Substitutions in a minibinder against bacterial LivF

The target is LivF, a bacterial high-affinity branched-chain amino acid transport ATP-binding protein.

Target sequence: MLTISNLSVAYGNAAPVLESLDFSVPTEGTTALLGSNGAGKTTLMRALSSTLRFHGGRILSGTITFEGSPLQSKPAAAIVRSGLVQSPEGRHVFATLTVDENLTAGATTASSRRVRDEAREHAYSIFPRLAERRAQHAATLSGGEQQMLAIARALMSGPRMLLLDEPSLGLAPKLVHQVGEIVRTVAERGIGVLLVEQNAAMALSVADRAAVLDGGRIVADGSAAELEDSSRVRDLYLGGAHQYELTIDSAANQKHLTKWAHR

Starting binder sequence: MSEEEVRRRADNAADEIVRMIGSAETEEELEQLMEEVLEFKELVEEVRREGRKELLEELEEVFDQILRLLYRFLEEFDLREERR

Predicted starting complex, target first:
Amino acid sequence: MLTISNLSVAYGNAAPVLESLDFSVPTEGTTALLGSNGAGKTTLMRALSSTLRFHGGRILSGTITFEGSPLQSKPAAAIVRSGLVQSPEGRHVFATLTVDENLTAGATTASSRRVRDEAREHAYSIFPRLAERRAQHAATLSGGEQQMLAIARALMSGPRMLLLDEPSLGLAPKLVHQVGEIVRTVAERGIGVLLVEQNAAMALSVADRAAVLDGGRIVADGSAAELEDSSRVRDLYLGGAHQYELTIDSAANQKHLTKWAHR
Amino acid sequence: MSEEEVRRRADNAADEIVRMIGSAETEEELEQLMEEVLEFKELVEEVRREGRKELLEELEEVFDQILRLLYRFLEEFDLREERR
Repeated sequence: MLTISNLSVAYGNAAPVLESLDFSVPTEGTTALLGSNGAGKTTLMRALSSTLRFHGGRILSGTITFEGSPLQSKPAAAIVRSGLVQSPEGRHVFATLTVDENLTAGATTASSRRVRDEAREHAYSIFPRLAERRAQHAATLSGGEQQMLAIARALMSGPRMLLLDEPSLGLAPKLVHQVGEIVRTVAERGIGVLLVEQNAAMALSVADRAAVLDGGRIVADGSAAELEDSSRVRDLYLGGAHQYELTIDSAANQKHLTKWAHR
Repeated sequence: MSEEEVRRRADNAADEIVRMIGSAETEEELEQLMEEVLEFKELVEEVRREGRKELLEELEEVFDQILRLLYRFLEEFDLREERR
């Protein structure tokens, strides 16, 4: 369980970007965090990875715990060793290296060759298509296979929870669908997934639970089905680049939703 | 190629990779870093072709460490970039 309690974050002397944020993510299944650019998603990901200070940010108040242990005082390497692993937006595979070499690069927490080799076999068991291509250069993989490899590489550190930061951003609809299937595959293997996305349709199609971040606060929270019927989710589609068939109610747009009022 | 020469080339390449990881800040410098990584890989492949199993296993372990260090560096580099 990743638990965020009363978290406020600011940069320099500016007003808080995250303000009294309460949010929790199970170590099983897929949770979607939705929101437009500027809602605070990047700031939250920086707090979870211990990289706020590189951007002039700091935690003003609140706590972050993972599996009962505080994360706020831990360096990034210790967070990864605790089982919370982020796959950042925009950094794809090493094109001139093989599939096998790309996977090996992700074994950053491996204490021995045996642990690394076991992690690699586990990743191949999840993604047999990669196992078939282990000696191929990553550049020769399809775009969907490259995305699969990037995620599989993140799995090499043995995460209990995988954080995916806008993995569908800028992708054609076919590739967005493939990202969704990859997320489903990872979650079916008992790895918790936090899926941070602007593309609400894809995210809700694979998620069990969802939350909407707006203005540094969680403004809606519930099952994916409940959020799919929400006017808040409809507003997010206006900002998205993706096309999915949507069955969204036509309720009037609301600036603020309470968690318990949203159904 | 002698065992001594292989080790010298491996040490030199590894030292350069570590130095570049500590100083790289531009896309051009990242490309140069990748060229050094590929040069080390080429050394591993030469040793593999020669069938020198013990030396190969040793170099593969060093290369695996290089790959892991590279991934951590690039992940941190990417996370520090402004996205707005």

All structures here are computed, and every effect on binding is a prediction drawn from them rather than a measurement.

With Asp64→Glu/Arg80→Glu in place, the binder is predicted to match the starting design, which serves as the reference until a mutant betters it. Both positions lie on the binder's third helix. The longer Glu64 still rests against target Thr104 and forms a salt bridge with target Arg116, while position 80 only grazes the target. Binder Glu61 loses its own bridge to Arg116, and binder Arg68 moves away from both that like charge and target Ala105. Neither substitution is kept.

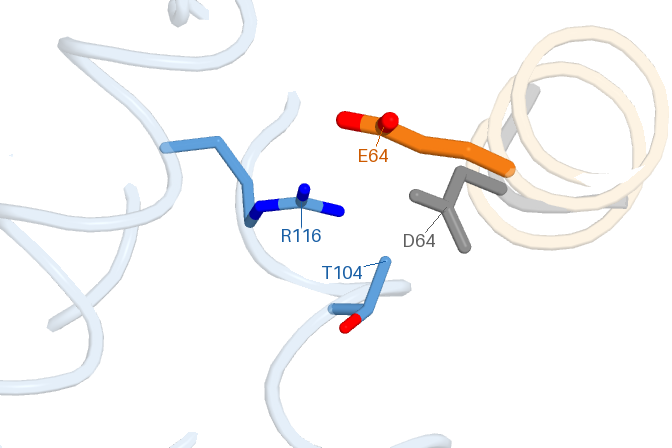
Asp64→Glu beside target Thr104 and Arg116, with the old side chain in gray, the new one in orange and target residues in blue. Each close-up shows one of several predicted models, with close polar atoms joined by dashes; only those that persist from model to model count as bonds in the text.

The mutant Arg80→Gln/Glu82→Ser stands about level with the reference in the predictions and is not adopted. The original residues, near the end of the third helix, only brush target His55, and their neutral replacements make no lasting contact. These charges appear to contribute little here.

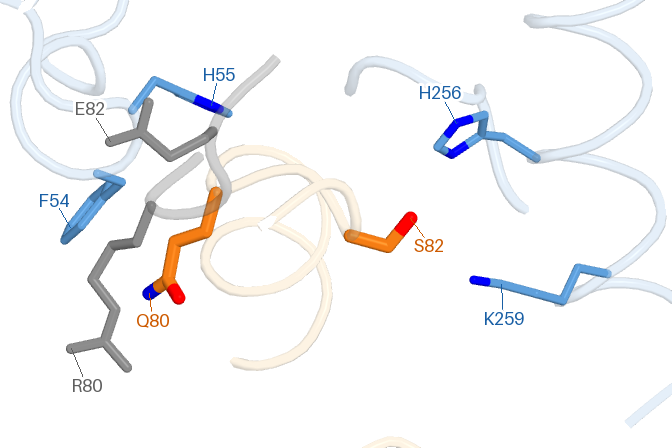
Arg80→Gln/Glu82→Ser, with the old binder laid onto the new pose, near target Phe54, His55, His256 and Lys259.

For Asp64→Glu/Arg72→Glu, predicted affinity is about the same, and the reference is unchanged. The binder shifts, and Glu64 bridges to target Arg113 as well as Arg116, while binder Glu61 again loses its bridge, so the ion pairs may simply be redistributed. Position 72, also on the third helix, lies against target Thr108 with either charge.

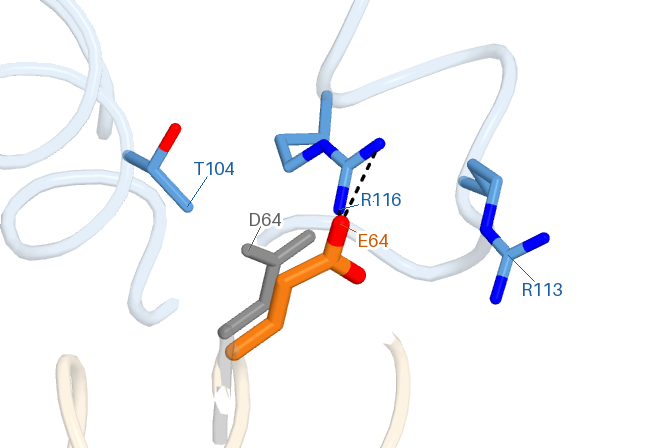
Asp64→Glu with target Thr104, Arg113 and Arg116.

If the binder undergoes Asp64→Glu/Glu81→Lys, its complex is expected to form less readily, and the mutant is dropped. It cannot be placed reliably on the target. Since Glu64 is tolerated in two other mutants, suspicion falls on the charge reversal at 81, but Glu81 has no stable contact with the target, so the contacts leave the loss unexplained.

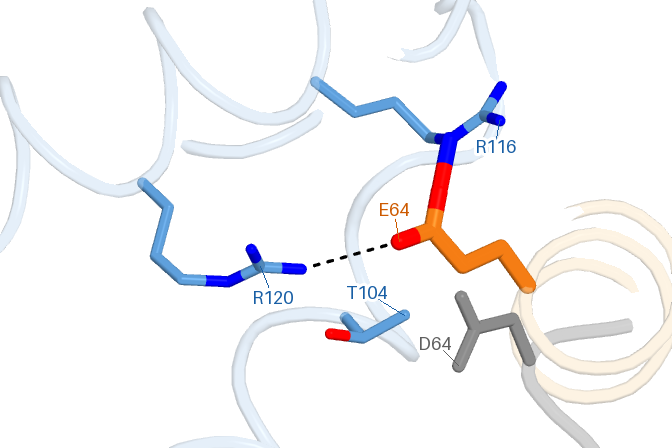
Asp64→Glu with target Thr104, Arg116 and Arg120.

After Tyr71→Trp/Asp78→Glu, modelled affinity is lower than that of the reference. Tyr71, on the third helix, originally sits among target Phe94, Ala105, Gly106 and Arg153, and binder Asp78 lies against target Arg91. The mutant has no dependable binding position. The larger indole may not fit the tyrosine's site, though the two substitutions are not separated.

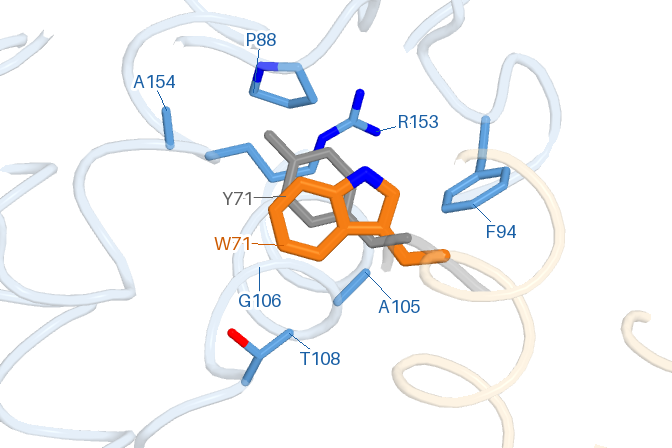
Tyr71→Trp among target Pro88, Phe94, Ala105, Gly106 and Arg153.

With Tyr71→His alone, the binder is predicted to underperform the reference, and its placement is again uncertain. Histidine is smaller and more polar, and probably covers less of the surface between target Phe94 and Arg153. Taken with the tryptophan mutant, this suggests a site suited to tyrosine's size and shape, and Tyr71 stays.

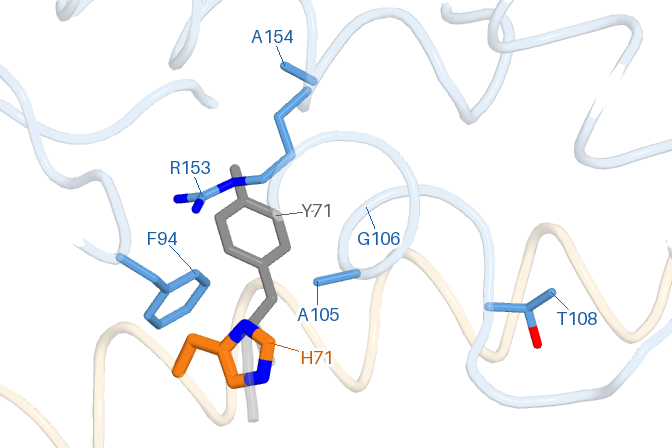
Tyr71→His among target Phe94, Ala105, Gly106 and Arg153.

The single substitution Asp64→Gly ranks below the reference in predicted binding and yields no well-defined complex. Glycine removes the side chain that touches target Thr104 and pairs with Arg116, and it also tends to destabilize helices. Glutamate preserves both the charge and the helical character, which may be why it is tolerated here and glycine is not.

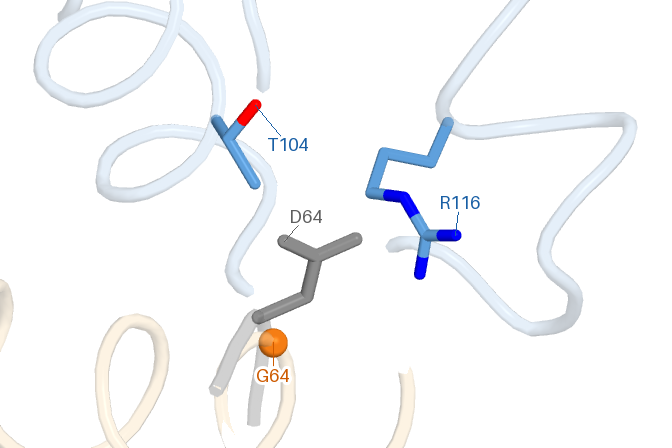
Asp64→Gly, with the mutant laid onto the earlier design's pose, beside target Thr104 and Arg116.

For Leu70→Tyr, computed affinity is diminished relative to the reference, so leucine is retained. Leu70, on the third helix, makes a hydrophobic contact with target Phe94, whereas the mutant finds no convincing position. A longer, rigid ring with a polar tip may be hard to accommodate there.

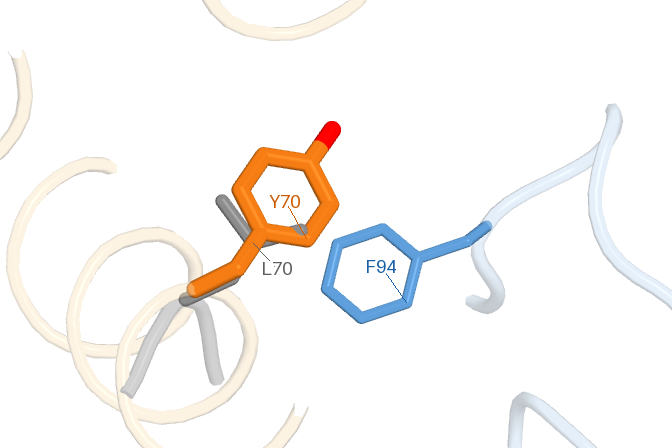
Leu70→Tyr, with the mutant laid onto the earlier design's pose, beside target Phe94.

If the binder undergoes Glu75→Leu, its complex is predicted to form far more readily, and this mutant becomes the reference. Both side chains reach from the third helix to target Pro88. The proline ring is nonpolar and offers a carboxylate no partner, so leucine plausibly gives a hydrophobic contact without the cost of stripping water from a charge. Binder Met34, on the second helix, also gains a contact with target Leu97.

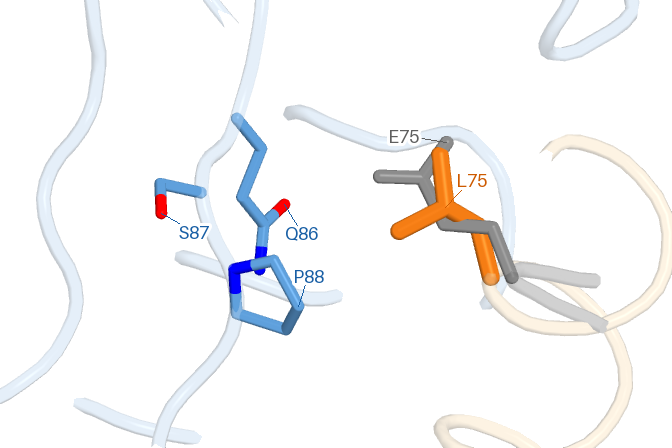
Glu75→Leu with target Gln86, Ser87 and Pro88.

After Glu57→Gln/Leu75→Trp, predicted affinity is lower than that of the new reference, and Leu75 is kept. Position 57, early in the third helix, only skims target Arg113 in either form. Trp75 keeps target Pro88 and adds Thr51 and Ala76, the binder shifts, and its Arg83 hydrogen-bonds to the backbone of target Phe54. The added contacts do not account for the decline, although the bulky ring may force a less favorable fit overall.

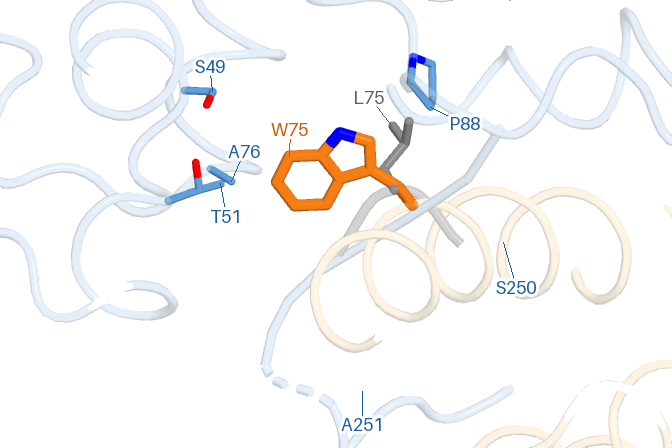
Leu75→Trp with target Ser49, Thr51, Ala76 and Pro88.

With Leu30→Lys/Leu67→Ser in place, the binder is predicted to fall far short of the reference, and no trustworthy complex emerges. Leu67, on the third helix, normally nestles against target Glu101, Thr104 and Ala105, a surface that a small polar serine would cover poorly. Leu30, on the second helix, has no persistent target contact, but a lysine there could disturb the binder's own packing. Either substitution or both may be responsible.

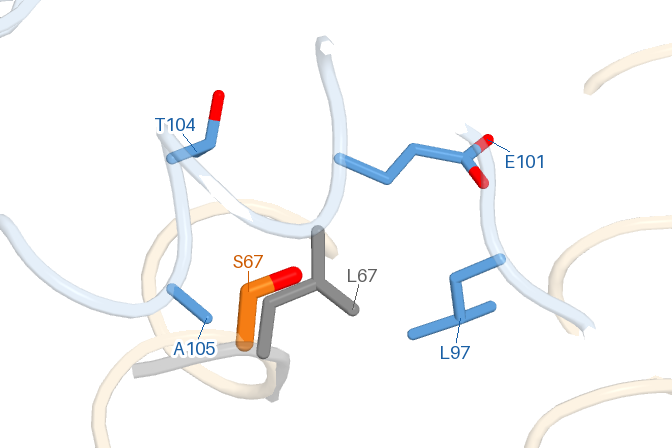
Leu67→Ser, with the mutant laid onto the earlier design's pose, among target Leu97, Glu101, Thr104 and Ala105.

The mutant Met34→Val stands below the reference in modelled binding and is set aside. Methionine reaches target Phe94 and Leu97, whereas valine meets target Trp260 instead, and binder Arg72 loses touch with target Thr108. The short, branched side chain probably lacks the reach for this hydrophobic patch.

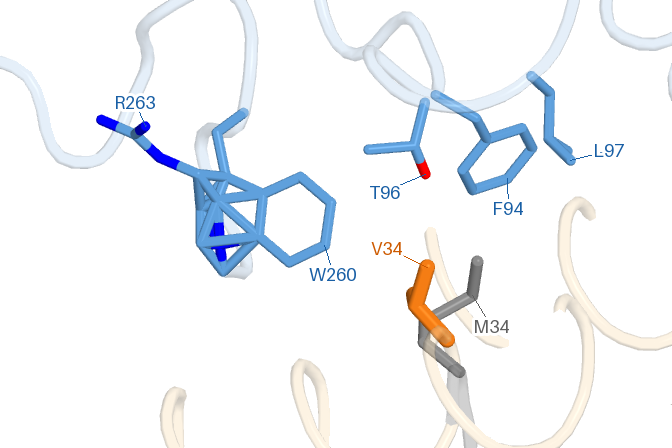
Met34→Val with target Phe94, Thr96, Leu97 and Trp260.

For Glu57→Arg/Glu82→Asp, expected affinity is diminished, and the reference holds. Position 57 still only brushes target Arg113, while the acid at 82 leaves the like charge of target Glu89 and grazes target Arg46. An arginine near Arg113 could be repelled, but such marginal contacts give no firm explanation.

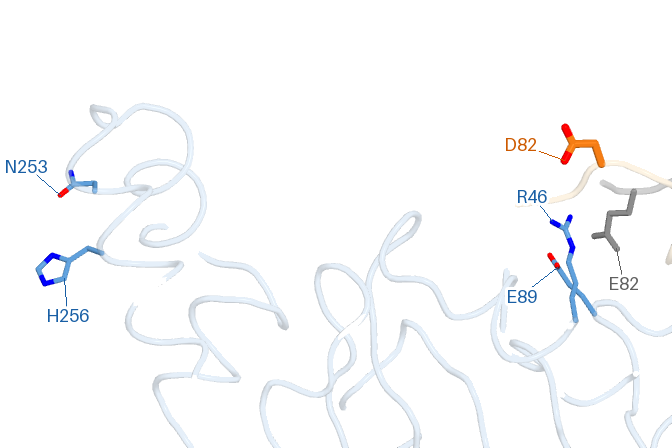
Glu82→Asp with target Arg46, Glu89, Asn253 and His256.

If the binder undergoes Leu74→Ser, its complex is predicted to form about as readily, and the reference is unchanged. Serine keeps this third-helix position in contact with target Phe94, so a large hydrophobic side chain seems unnecessary here. Binder Glu82 also meets target His55, and binder Arg68 moves away from the charge of target Arg116, with no net benefit.

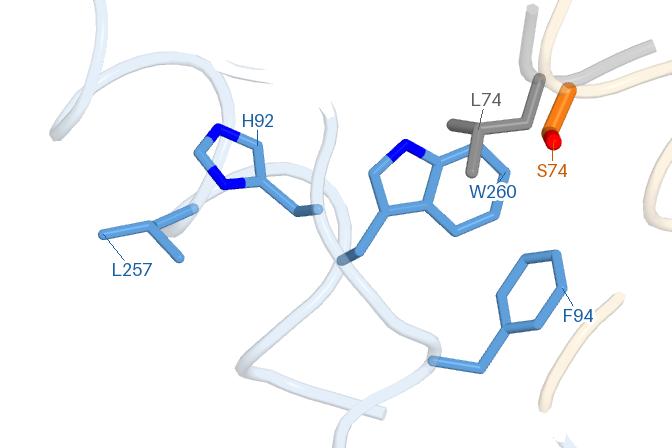
Leu74→Ser with target His92, Phe94, Leu257 and Trp260.

After Arg68→Met/Arg72→Glu, computed affinity is higher, and both substitutions enter the reference. Met68 keeps arginine's contacts with target Ala105, Ala107 and Arg116, adds Thr108, and removes a positive charge from beside Arg116. Glu72 remains against target Thr108. An uncharged, flexible chain should suit this alanine-rich surface, but neither substitution is tested alone. Relief of repulsion may be only part of the reason, since earlier mutants separate the two arginine charges without improving.

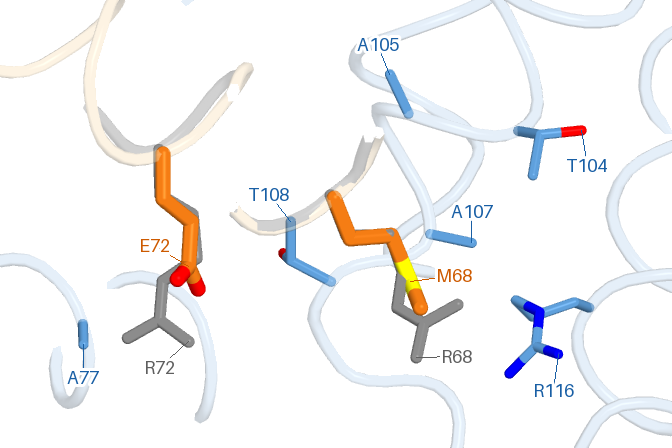
Arg68→Met/Arg72→Glu with target Ala77, Ala105, Ala107, Thr108 and Arg116.

With Leu30→Tyr/Leu79→Pro in place, the binder is predicted to outperform the reference and replaces it. Tyr30 lightly touches target Phe94, while Pro79 gives up leucine's contact with target Thr51 and its backbone hydrogen bond to target His55. The binder shifts: its Leu74 gains target His92, its Tyr71 loses target Phe94, and its Arg80 loses target Phe54. Proline may usefully reshape the end of the third helix, but the contacts neither explain the gain nor assign it to one substitution.

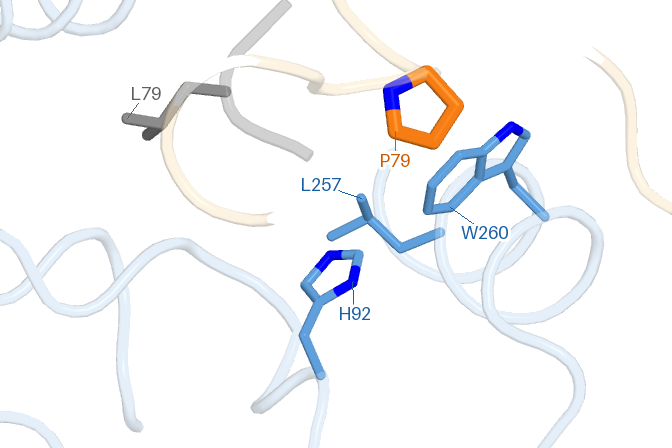
Leu79→Pro, with the old binder laid onto the new pose, near target His92, Leu257 and Trp260.

The mutant Leu74→Ser/Asp78→Trp ranks above the reference in predicted binding and is carried forward. Asp78 has no stable target contact by this stage, whereas Trp78 lies against target His92, which position 74 releases while keeping target Phe94. The binder shifts again, so that its Glu72 touches target Ala77 and bridges to target Arg81, and its Leu75 meets target Ala76. The neutral result for Ser74 alone points toward Trp78, though that test uses an earlier reference, and serine may help by making room for the ring.

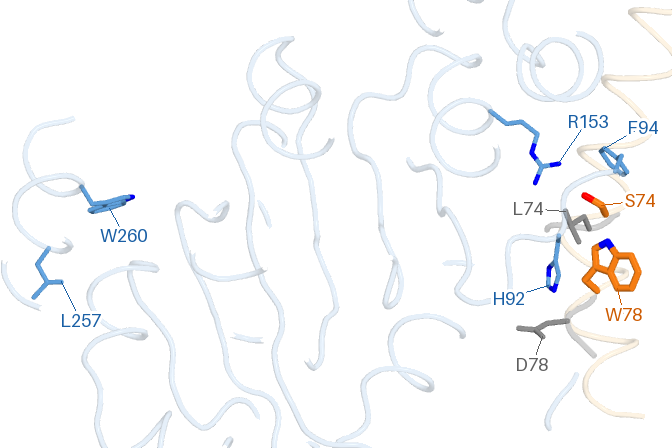
Leu74→Ser/Asp78→Trp with target His92, Phe94, Arg153, Leu257 and Trp260.

This last mutant is the best design overall, with a confidently modelled interface and predicted binding far better than at the start. It carries Leu30→Tyr/Arg68→Met/Arg72→Glu/Leu74→Ser/Glu75→Leu/Asp78→Trp/Leu79→Pro.

Final binder sequence: MSEEEVRRRADNAADEIVRMIGSAETEEEYEQLMEEVLEFKELVEEVRREGRKELLEELEEVFDQILMLLYEFSLEFWPREERR

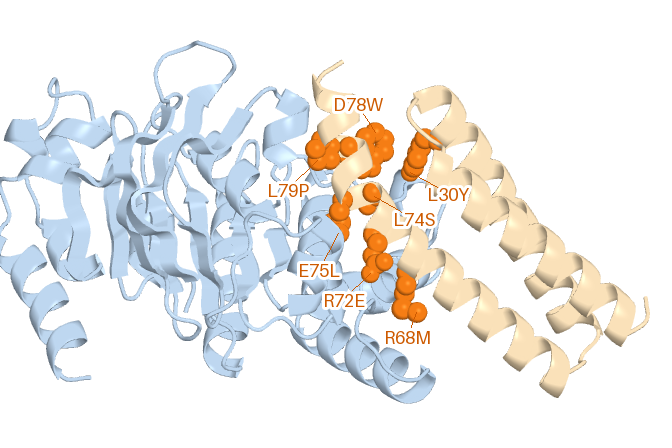
The whole final complex, with the target in pale blue, the binder in pale orange and the side chains that differ from the start as orange spheres.

For this target, the predictions favor a helix with a largely nonpolar central face. Binder Leu67, Met68 and Tyr71 cover the target from Glu101 to Thr108, with Tyr71 also reaching target Arg153. Binder Leu70 meets target Phe94, and Met34 and Leu38 on the neighboring helix meet target Leu97 and Thr96. The clearest single gain comes from leucine in place of glutamate at binder position 75, which first lies against target Pro88 and finally against Ala76 and Val80. Tryptophan at 78, facing target His92, is favored alongside a small residue at 74. Tyr30 and Pro79 are supported only as a pair, with the proline touching target Thr51 in the final model.

Around that center, the predictions favor complementary charges. Binder Asp64 and Glu61 pair with target Arg116, and position 64 can take either acid. Binder Glu60, Glu72 and Glu76 pair with target Arg113, Arg81 and Arg53 respectively, and binder Lys41 with target Glu101, although these pairs are not tested individually.

The predictions argue against glycine at binder position 64, tyrosine at 70, histidine at 71, valine at 34 and glutamate at 75. With less certainty, because each comes with a second substitution, they also disfavor tryptophan at 71 or 75, serine at 67, and new positive charges at 30, 57 or 81. Matching the size and polarity of each side chain to its patch of the target appears to matter more than adding contacts.